Student: The target is SWR1-complex protein 7 from Kluyveromyces lactis.

Target sequence: MSTQNDSIALLLLQITLYHQQELAHADSSLSLDELLVEPIVDNTVVEKFTSHSMVQIYAPELAPLNIRSIKGLISDLFTNTNIQEPKNLITLANHYYSERLNYLQEEKIPELIQQMKDEYRKLAE

Starting minibinder sequence: MSEIKEFLRRILEELDDDEKILEILIEFAKKHPEYLSPESKAKDNPIEAAVDVAKKFIKILKEES

Here is the predicted structure of the unmutated complex.
Amino acid sequence: MSTQNDSIALLLLQITLYHQQELAHADSSLSLDELLVEPIVDNTVVEKFTSHSMVQIYAPELAPLNIRSIKGLISDLFTNTNIQEPKNLITLANHYYSERLNYLQEEKIPELIQQMKDEYRKLAE
Amino acid sequence: MSEIKEFLRRILEELDDDEKILEILIEFAKKHPEYLSPESKAKDNPIEAAVDVAKKFIKILKEES
Repeated sequence: MSTQNDSIALLLLQITLYHQQELAHADSSLSLDELLVEPIVDNTVVEKFTSHSMVQIYAPELAPLNIRSIKGLISDLFTNTNIQEPKNLITLANHYYSERLNYLQEEKIPELIQQMKDEYRKLAE
Repeated sequence: MSEIKEFLRRILEELDDDEKILEILIEFAKKHPEYLSPESKAKDNPIEAAVDVAKKFIKILKEES
């Protein structure tokens, strides 16, 4: 599972989640519990996601996506993400955050430690 | 720089266990929050903090070569 895909999925989920919290806070007729399962995806979500530096740098093909396409990405995350907990924005975001941490610990940290050893060895010579 | 170089020499030459090195990086990050990005500070996650510290050490080591 690619670390870029997990980080981009997490970003989209976090942007979407914060927006639902804002909507529910501003409008007492909206239930956050319902929004967590069926989020309202509007231009605020789309603009924050597509303009984000992570998207611009690591997934530039997503930057021109419109609201329909972003809704599709969120729907795909709900459909395709396999977790044992009931699916909502929080449990999905937690899943991708855990996948990112596992990647950092299992792959990135050993790589960085080896780089430190290599660079230190050059100075010690 | 010599203080960081000596710290690295001690942990890298005497430890052959990357998991223990990770723990030392985490402990260093707790004592030296100036090495962390604002995002890593906000998340308060030891693994991300260790990544930030390691990247800073690599940059420092490359600047000395």

Tutor: Every structure we discuss, and every gain, loss or lack of change in binding, is computed rather than measured.

Student: The binder's S65, in a loop, only grazes target L123. Does S65A reduce binding to the target?

Tutor: No, predicted binding holds. Alanine grazes L123 too, so the hydroxyl seems to contribute little. The starting design remains the parent sequence, the best so far, on which each mutant is built.

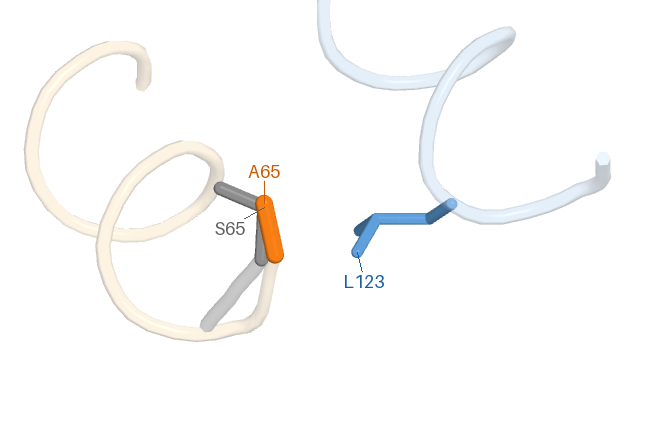
Close-up of binder mutation S65A, with the old side chain gray, the new one orange and target L123 blue. Dashes in these pictures mark polar contacts in a single prediction; the description keeps to bonds found in a majority of the models.

Student: A54, in binder helix 4, rests against target L112 and M116. Is this binder improved by A54E?

Tutor: It appears not; the prediction is about the same. Glutamate keeps both contacts and reaches target I109, but binder L25 loses M116 and binder V51 loses L112. The changes may cancel, and the parent sequence stays.

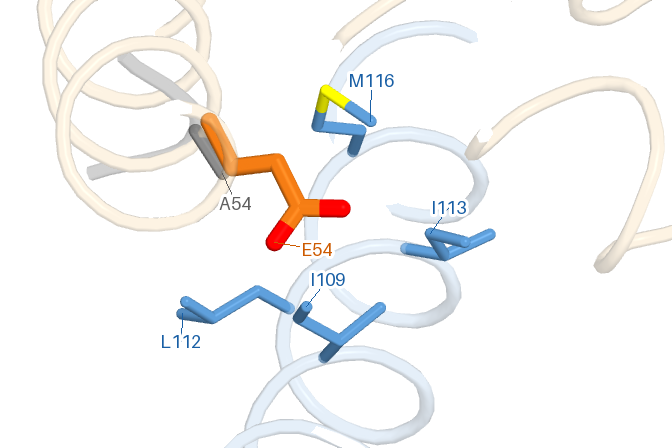
Close-up of A54E with target I109, L112, I113 and M116.

Student: L22, in binder helix 2, touches target I109. Is binding better after L22M, or not?

Tutor: Not better; it's predicted to be unchanged. Methionine also meets I109, probably as an equivalent nonpolar partner. We keep leucine.

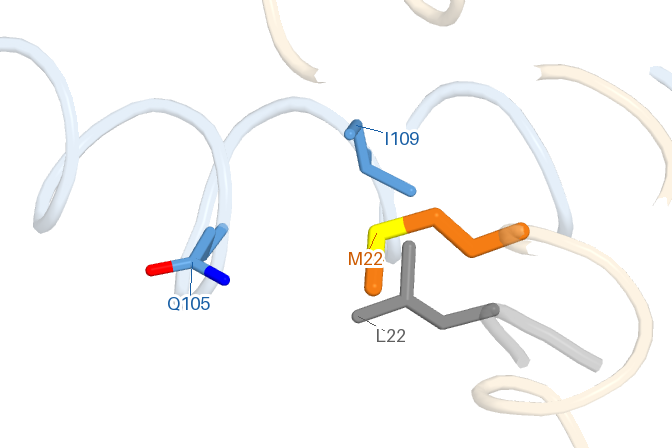
Close-up of L22M with target Q105 and I109.

Student: The binder's loop residue K43 sits near target R100, another positive charge. Does K43F reduce binding?

Tutor: No, it increases predicted binding. Phenylalanine nestles against target S7, L10, L11, Q14, M54 and R100. The benefit probably comes from covering a partly hydrophobic patch, removing the charge repulsion, or both. K43F joins the parent sequence.

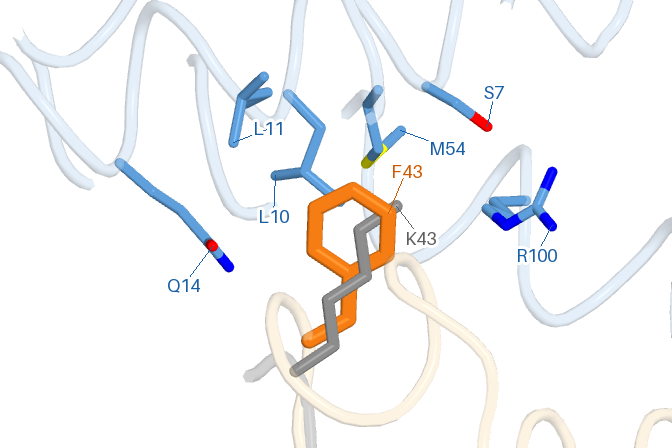
Close-up of K43F with target S7, L10, L11, Q14, M54 and R100, the old binder laid onto the new pose.

Student: L61, in binder helix 4, contacts target M116, E119 and L123. Is the binder improved by L61F?

Tutor: It appears not; computed binding hardly moves. The ring keeps E119 and L123 but loses M116, while binder D16 gains a salt bridge to target K117. This looks like an even trade, and L61 stays.

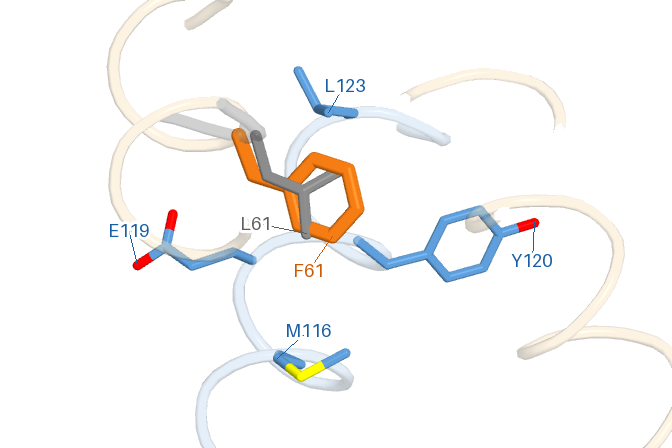
Close-up of L61F with target M116, E119, Y120 and L123.

Student: L25, in binder helix 2, lies against target M116. Is binding better after L25R, or not?

Tutor: Not. It's predicted to be far worse, and the binder can no longer be placed reliably on the target. A long, charged side chain probably disrupts hydrophobic packing, either at the interface or within the binder. The parent sequence keeps L25.

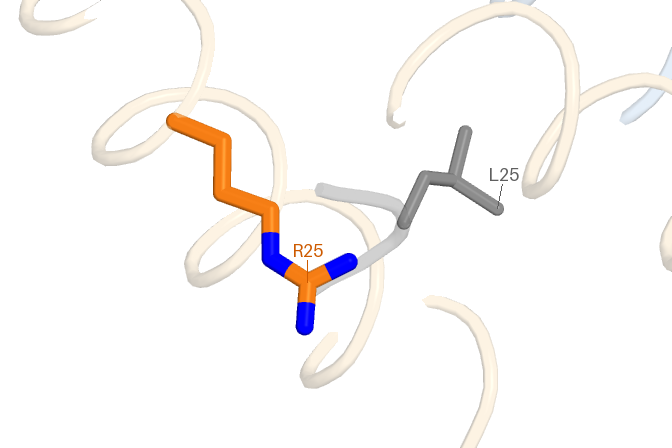
Close-up of L25R, with the old binder laid onto the new pose.

Student: In binder helix 4, A54 touches target L112 and K62 touches target E119. Do A54I and K62E together reduce binding?

Tutor: No, modelled binding holds. Isoleucine adds target M116, although binder L25 loses it, and the new glutamate puts a negative charge beside E119. Gains and costs may offset each other. Neither mutation is kept.

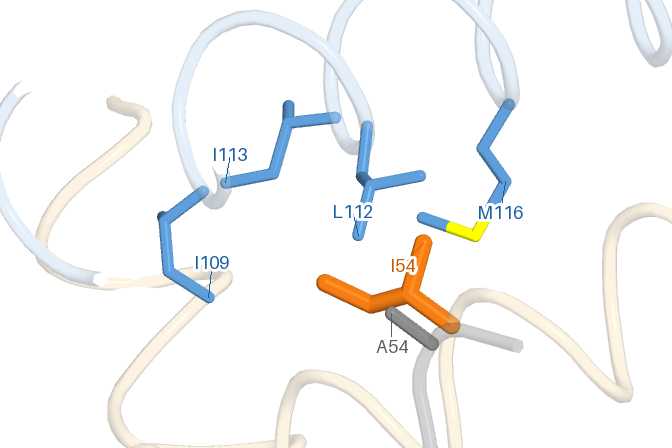
Close-up of A54I with target I109, L112, I113 and M116.

Student: Also in binder helix 4, I47 contacts target L101, L104 and Q105, and E64 contacts target L123. Is the binder improved by I47L with E64L?

Tutor: It appears so, by the predictions. Binder L47 keeps those partners and adds target I109, while binder L64 offers L123 a nonpolar neighbor. Either could improve the hydrophobic fit, and this mutant cannot separate them. Both enter the parent sequence.

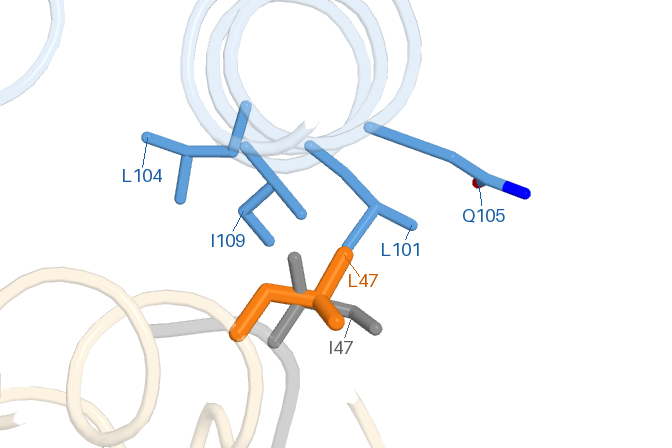
Close-up of I47L with target L101, L104, Q105 and I109.

Student: E13, in binder helix 1, leans on target Y120 and hydrogen-bonds to it. Is binding better after E13I, or not?

Tutor: Not better; the estimate is unchanged. Isoleucine loses the hydrogen bond but still touches Y120, as binder K5 and L8 now do. That packing may compensate. E13 stays.

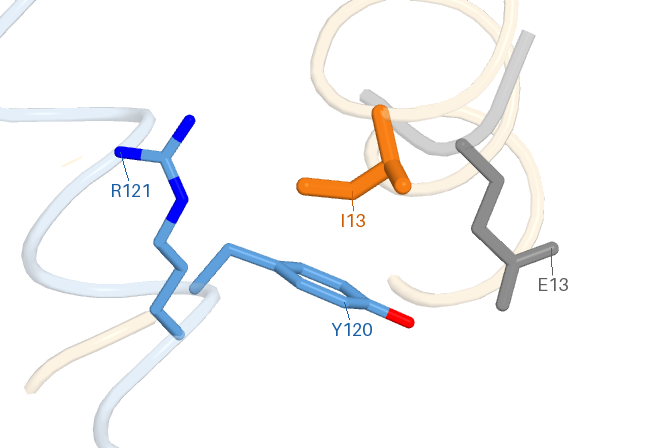
Close-up of E13I with target Y120 and R121.

Student: E39, in binder helix 3, touches target M54 and hydrogen-bonds to target Y58. Binder I58, in helix 4, meets target L112, Q115 and M116. Does E39K with I58L reduce binding?

Tutor: Yes, it slightly reduces predicted binding. Lysine loses the hydrogen bond and brings positive charge near target R100, while leucine trades L112 for target E119. Either could be responsible, and neither is carried forward.

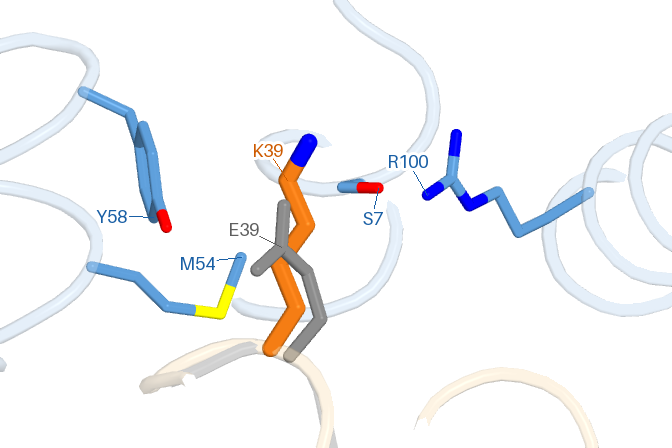
Close-up of E39K with target S7, M54, Y58 and R100.

Student: V51, in binder helix 4, sits among target K108, I109 and L112. Is the binder improved by V51L?

Tutor: It appears not; computed binding worsens. Leucine keeps K108 and L112 but loses I109. The compact, beta-branched valine probably fits this spot better, and it stays.

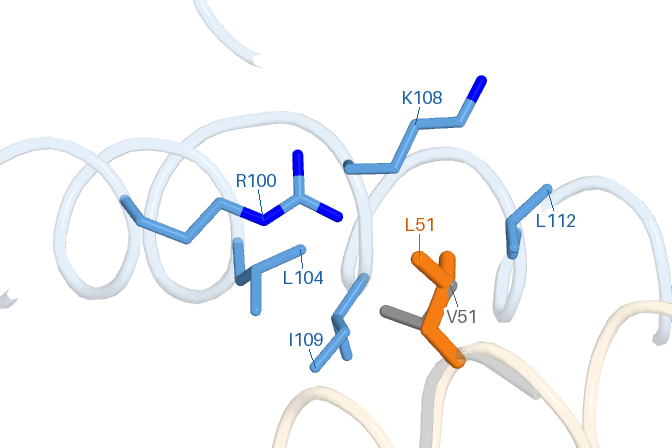
Close-up of V51L with target R100, L104, K108, I109 and L112.

Student: On that same binder helix, E48 forms a salt bridge with target R100 and touches target L104, while A54 touches target L112. Is binding better after E48D and A54L, or not?

Tutor: Not better; it's expected to be much the same. Aspartate preserves both contacts. Leucine adds target I109, I113 and M116, but binder I21 and L25 lose their hold on I113 and M116, so it may merely take over from its neighbors. The parent sequence stands.

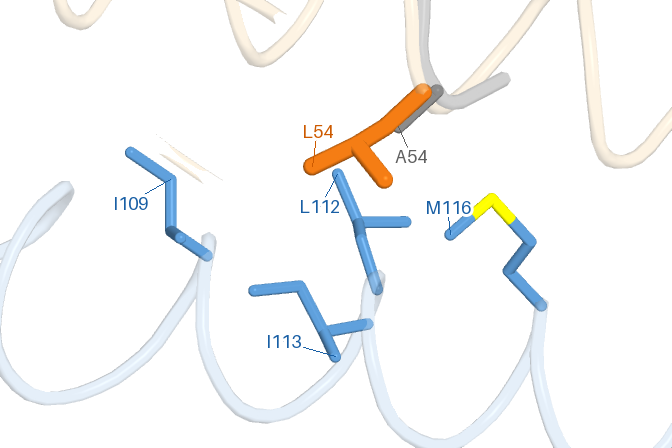
Close-up of A54L with target I109, L112, I113 and M116.

Student: So binder E48 still pairs with target R100 and touches L104. Does E48R reduce binding?

Tutor: No, it increases it in the predictions. Arginine loses both interactions and sits near the like charge of R100, so its own contacts don't explain the gain. However, binder E39 now forms the salt bridge with R100, and binder D44 gains a backbone hydrogen bond to target Y97. That rearrangement may outweigh the repulsion. E48R joins the parent sequence.

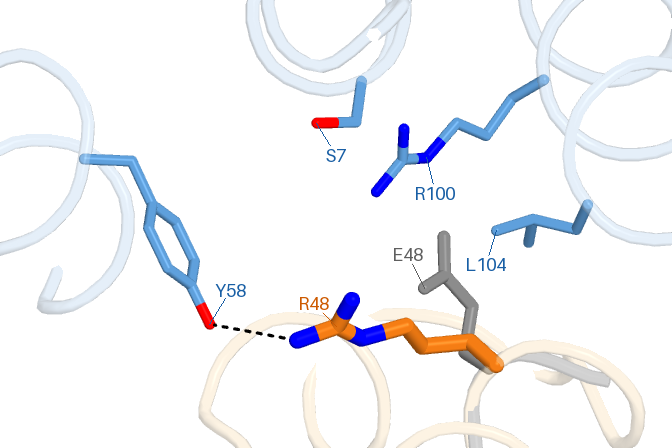
Close-up of E48R with target S7, Y58, R100 and L104.

Student: Binder A54 still rests on target L112. Is this binder improved by A54I alone?

Tutor: It appears not; predicted binding stays level. Isoleucine adds target I113 and M116, but binder L25 again loses M116. Extra bulk here seems only to redistribute the packing, so alanine remains.

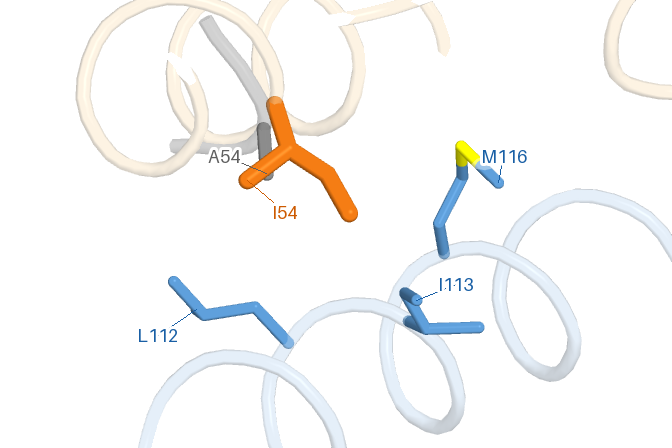
Close-up of A54I with target L112, I113 and M116.

Student: Binder E39 now touches target S7 and M54 besides pairing with R100, and binder L47 contacts target L101, L104, Q105 and I109. Is binding better after E39V and L47K, or not?

Tutor: Not. It's predicted to be far worse, with no trustworthy bound arrangement to inspect. Valine cannot form the salt bridge, and lysine would bring a charge into a largely hydrophobic patch. Both could hurt, and neither is kept.

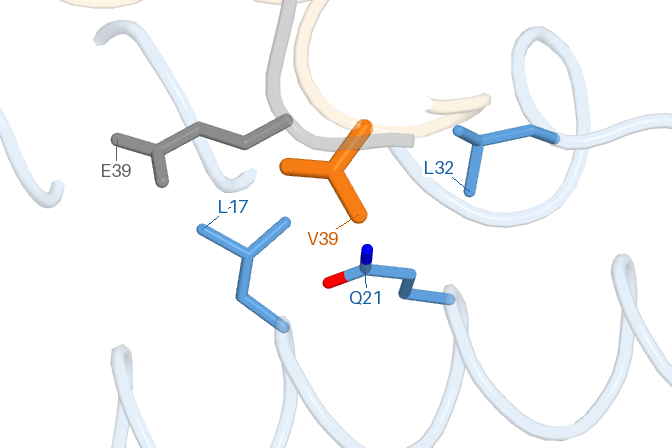
Close-up of E39V with target L17, Q21 and L32, the old binder laid onto the new pose.

Student: In binder helix 1, K5 has no consistent target partner and L12 touches target Y120. Do K5I and L12V reduce binding?

Tutor: No, computed binding holds. Isoleucine finds no lasting partner either, and valine still reaches Y120, which suggests that a smaller side chain suffices there. The parent sequence is unchanged.

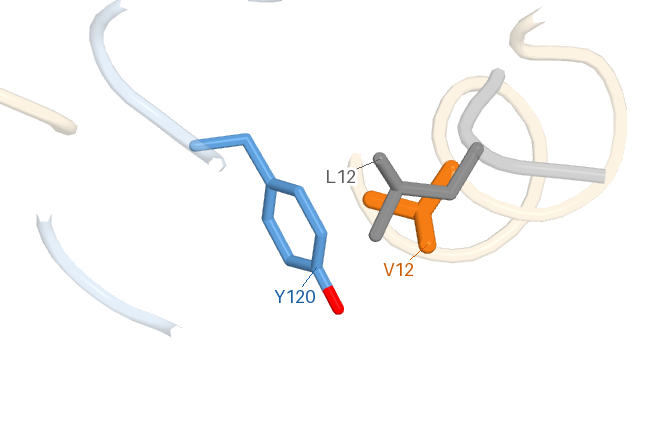
Close-up of L12V with target Y120.

Student: Binder R48 lies close to target R100. Is the binder improved by reversing its charge with R48D?

Tutor: It appears not; modelled binding worsens. Aspartate pairs with R100 and touches target L104, but binder E39 loses its own bridge to R100. An acid at binder position 48 may compete with a more useful pairing from E39. Arginine stays.

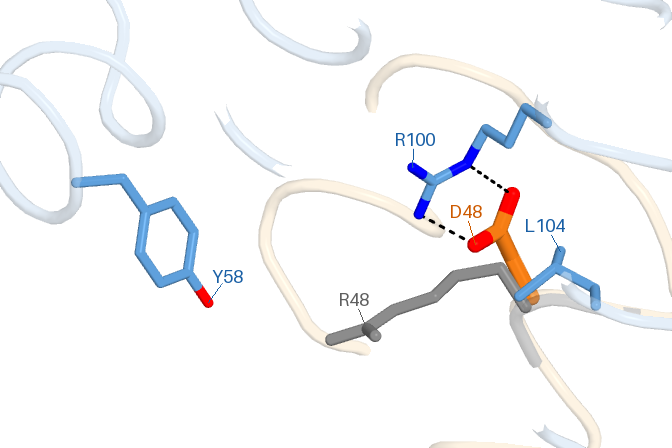
Close-up of R48D with target Y58, R100 and L104.

Student: Binder E39 meets target S7, M54 and R100, with binder R48 also near R100. Is binding better after E39V and R48E, or not?

Tutor: Not. The prediction is worse. Valine lies against target M54 and Y58, while the new glutamate pairs with R100 and touches target L104. This again suggests that the bridge is better made from position 39, though the two effects aren't separated. Neither is adopted. Since this mutant still docks with E39V, L47K looks the likelier cause of the earlier large drop.

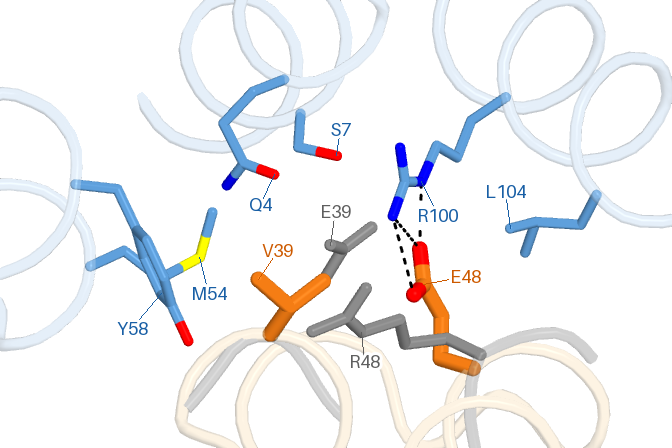
Close-up of E39V and R48E with target Q4, S7, M54, Y58, R100 and L104.

Student: S65, at the binder's tip, just brushes target L123. Does S65W reduce binding?

Tutor: No, binding is predicted to hold. Tryptophan makes fuller contact with L123, but a chain end may be too mobile to benefit. Serine stays.

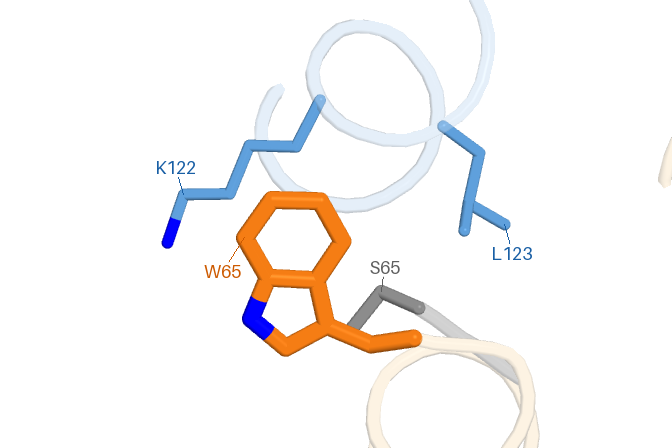
Close-up of S65W with target K122 and L123.

Student: Which design is best overall?

Tutor: The parent sequence carrying K43F, I47L, E48R and E64L. It is predicted to bind far better than the starting design, and its interface is modelled with confidence.

Final sequence: MSEIKEFLRRILEELDDDEKILEILIEFAKKHPEYLSPESKAFDNPLRAAVDVAKKFIKILKELS

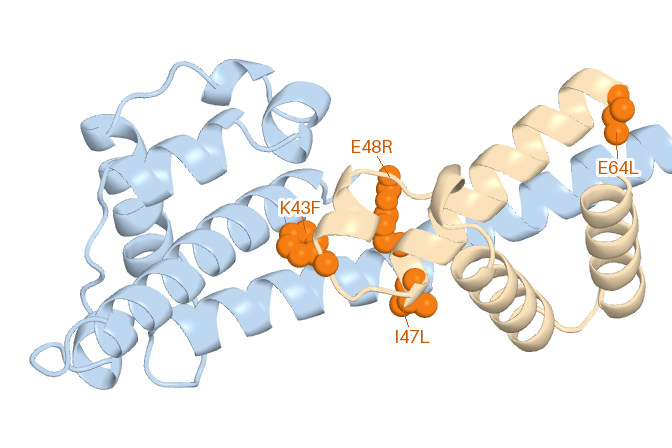
The whole final complex, with the target pale blue, the binder pale orange and side chains that differ from the start as orange spheres.

Student: What does this target want from a binder?

Tutor: The predictions favor nonpolar side chains along the target's helical stretch from L101 to L123. Binder L47, V51, I58, L61 and L64 line it from helix 4, supported by I21, L22 and L25 from helix 2, with binder D18 pairing with target K117. Shape seems to matter as well: valine is preferred to leucine at binder position 51, while the leucines at 47 and 64 are supported only as a pair.

They also favor phenylalanine at binder position 43, against target L10, L11, Q14 and M54. Around target R100, the preferred arrangement has glutamate at binder position 39 making the salt bridge, with arginine at 48.

They argue against positive charge at binder position 25 and probably at 47, and against returning an acid to 48. Extra bulk at 54, 61 or 65 is tolerated but brings no predicted gain.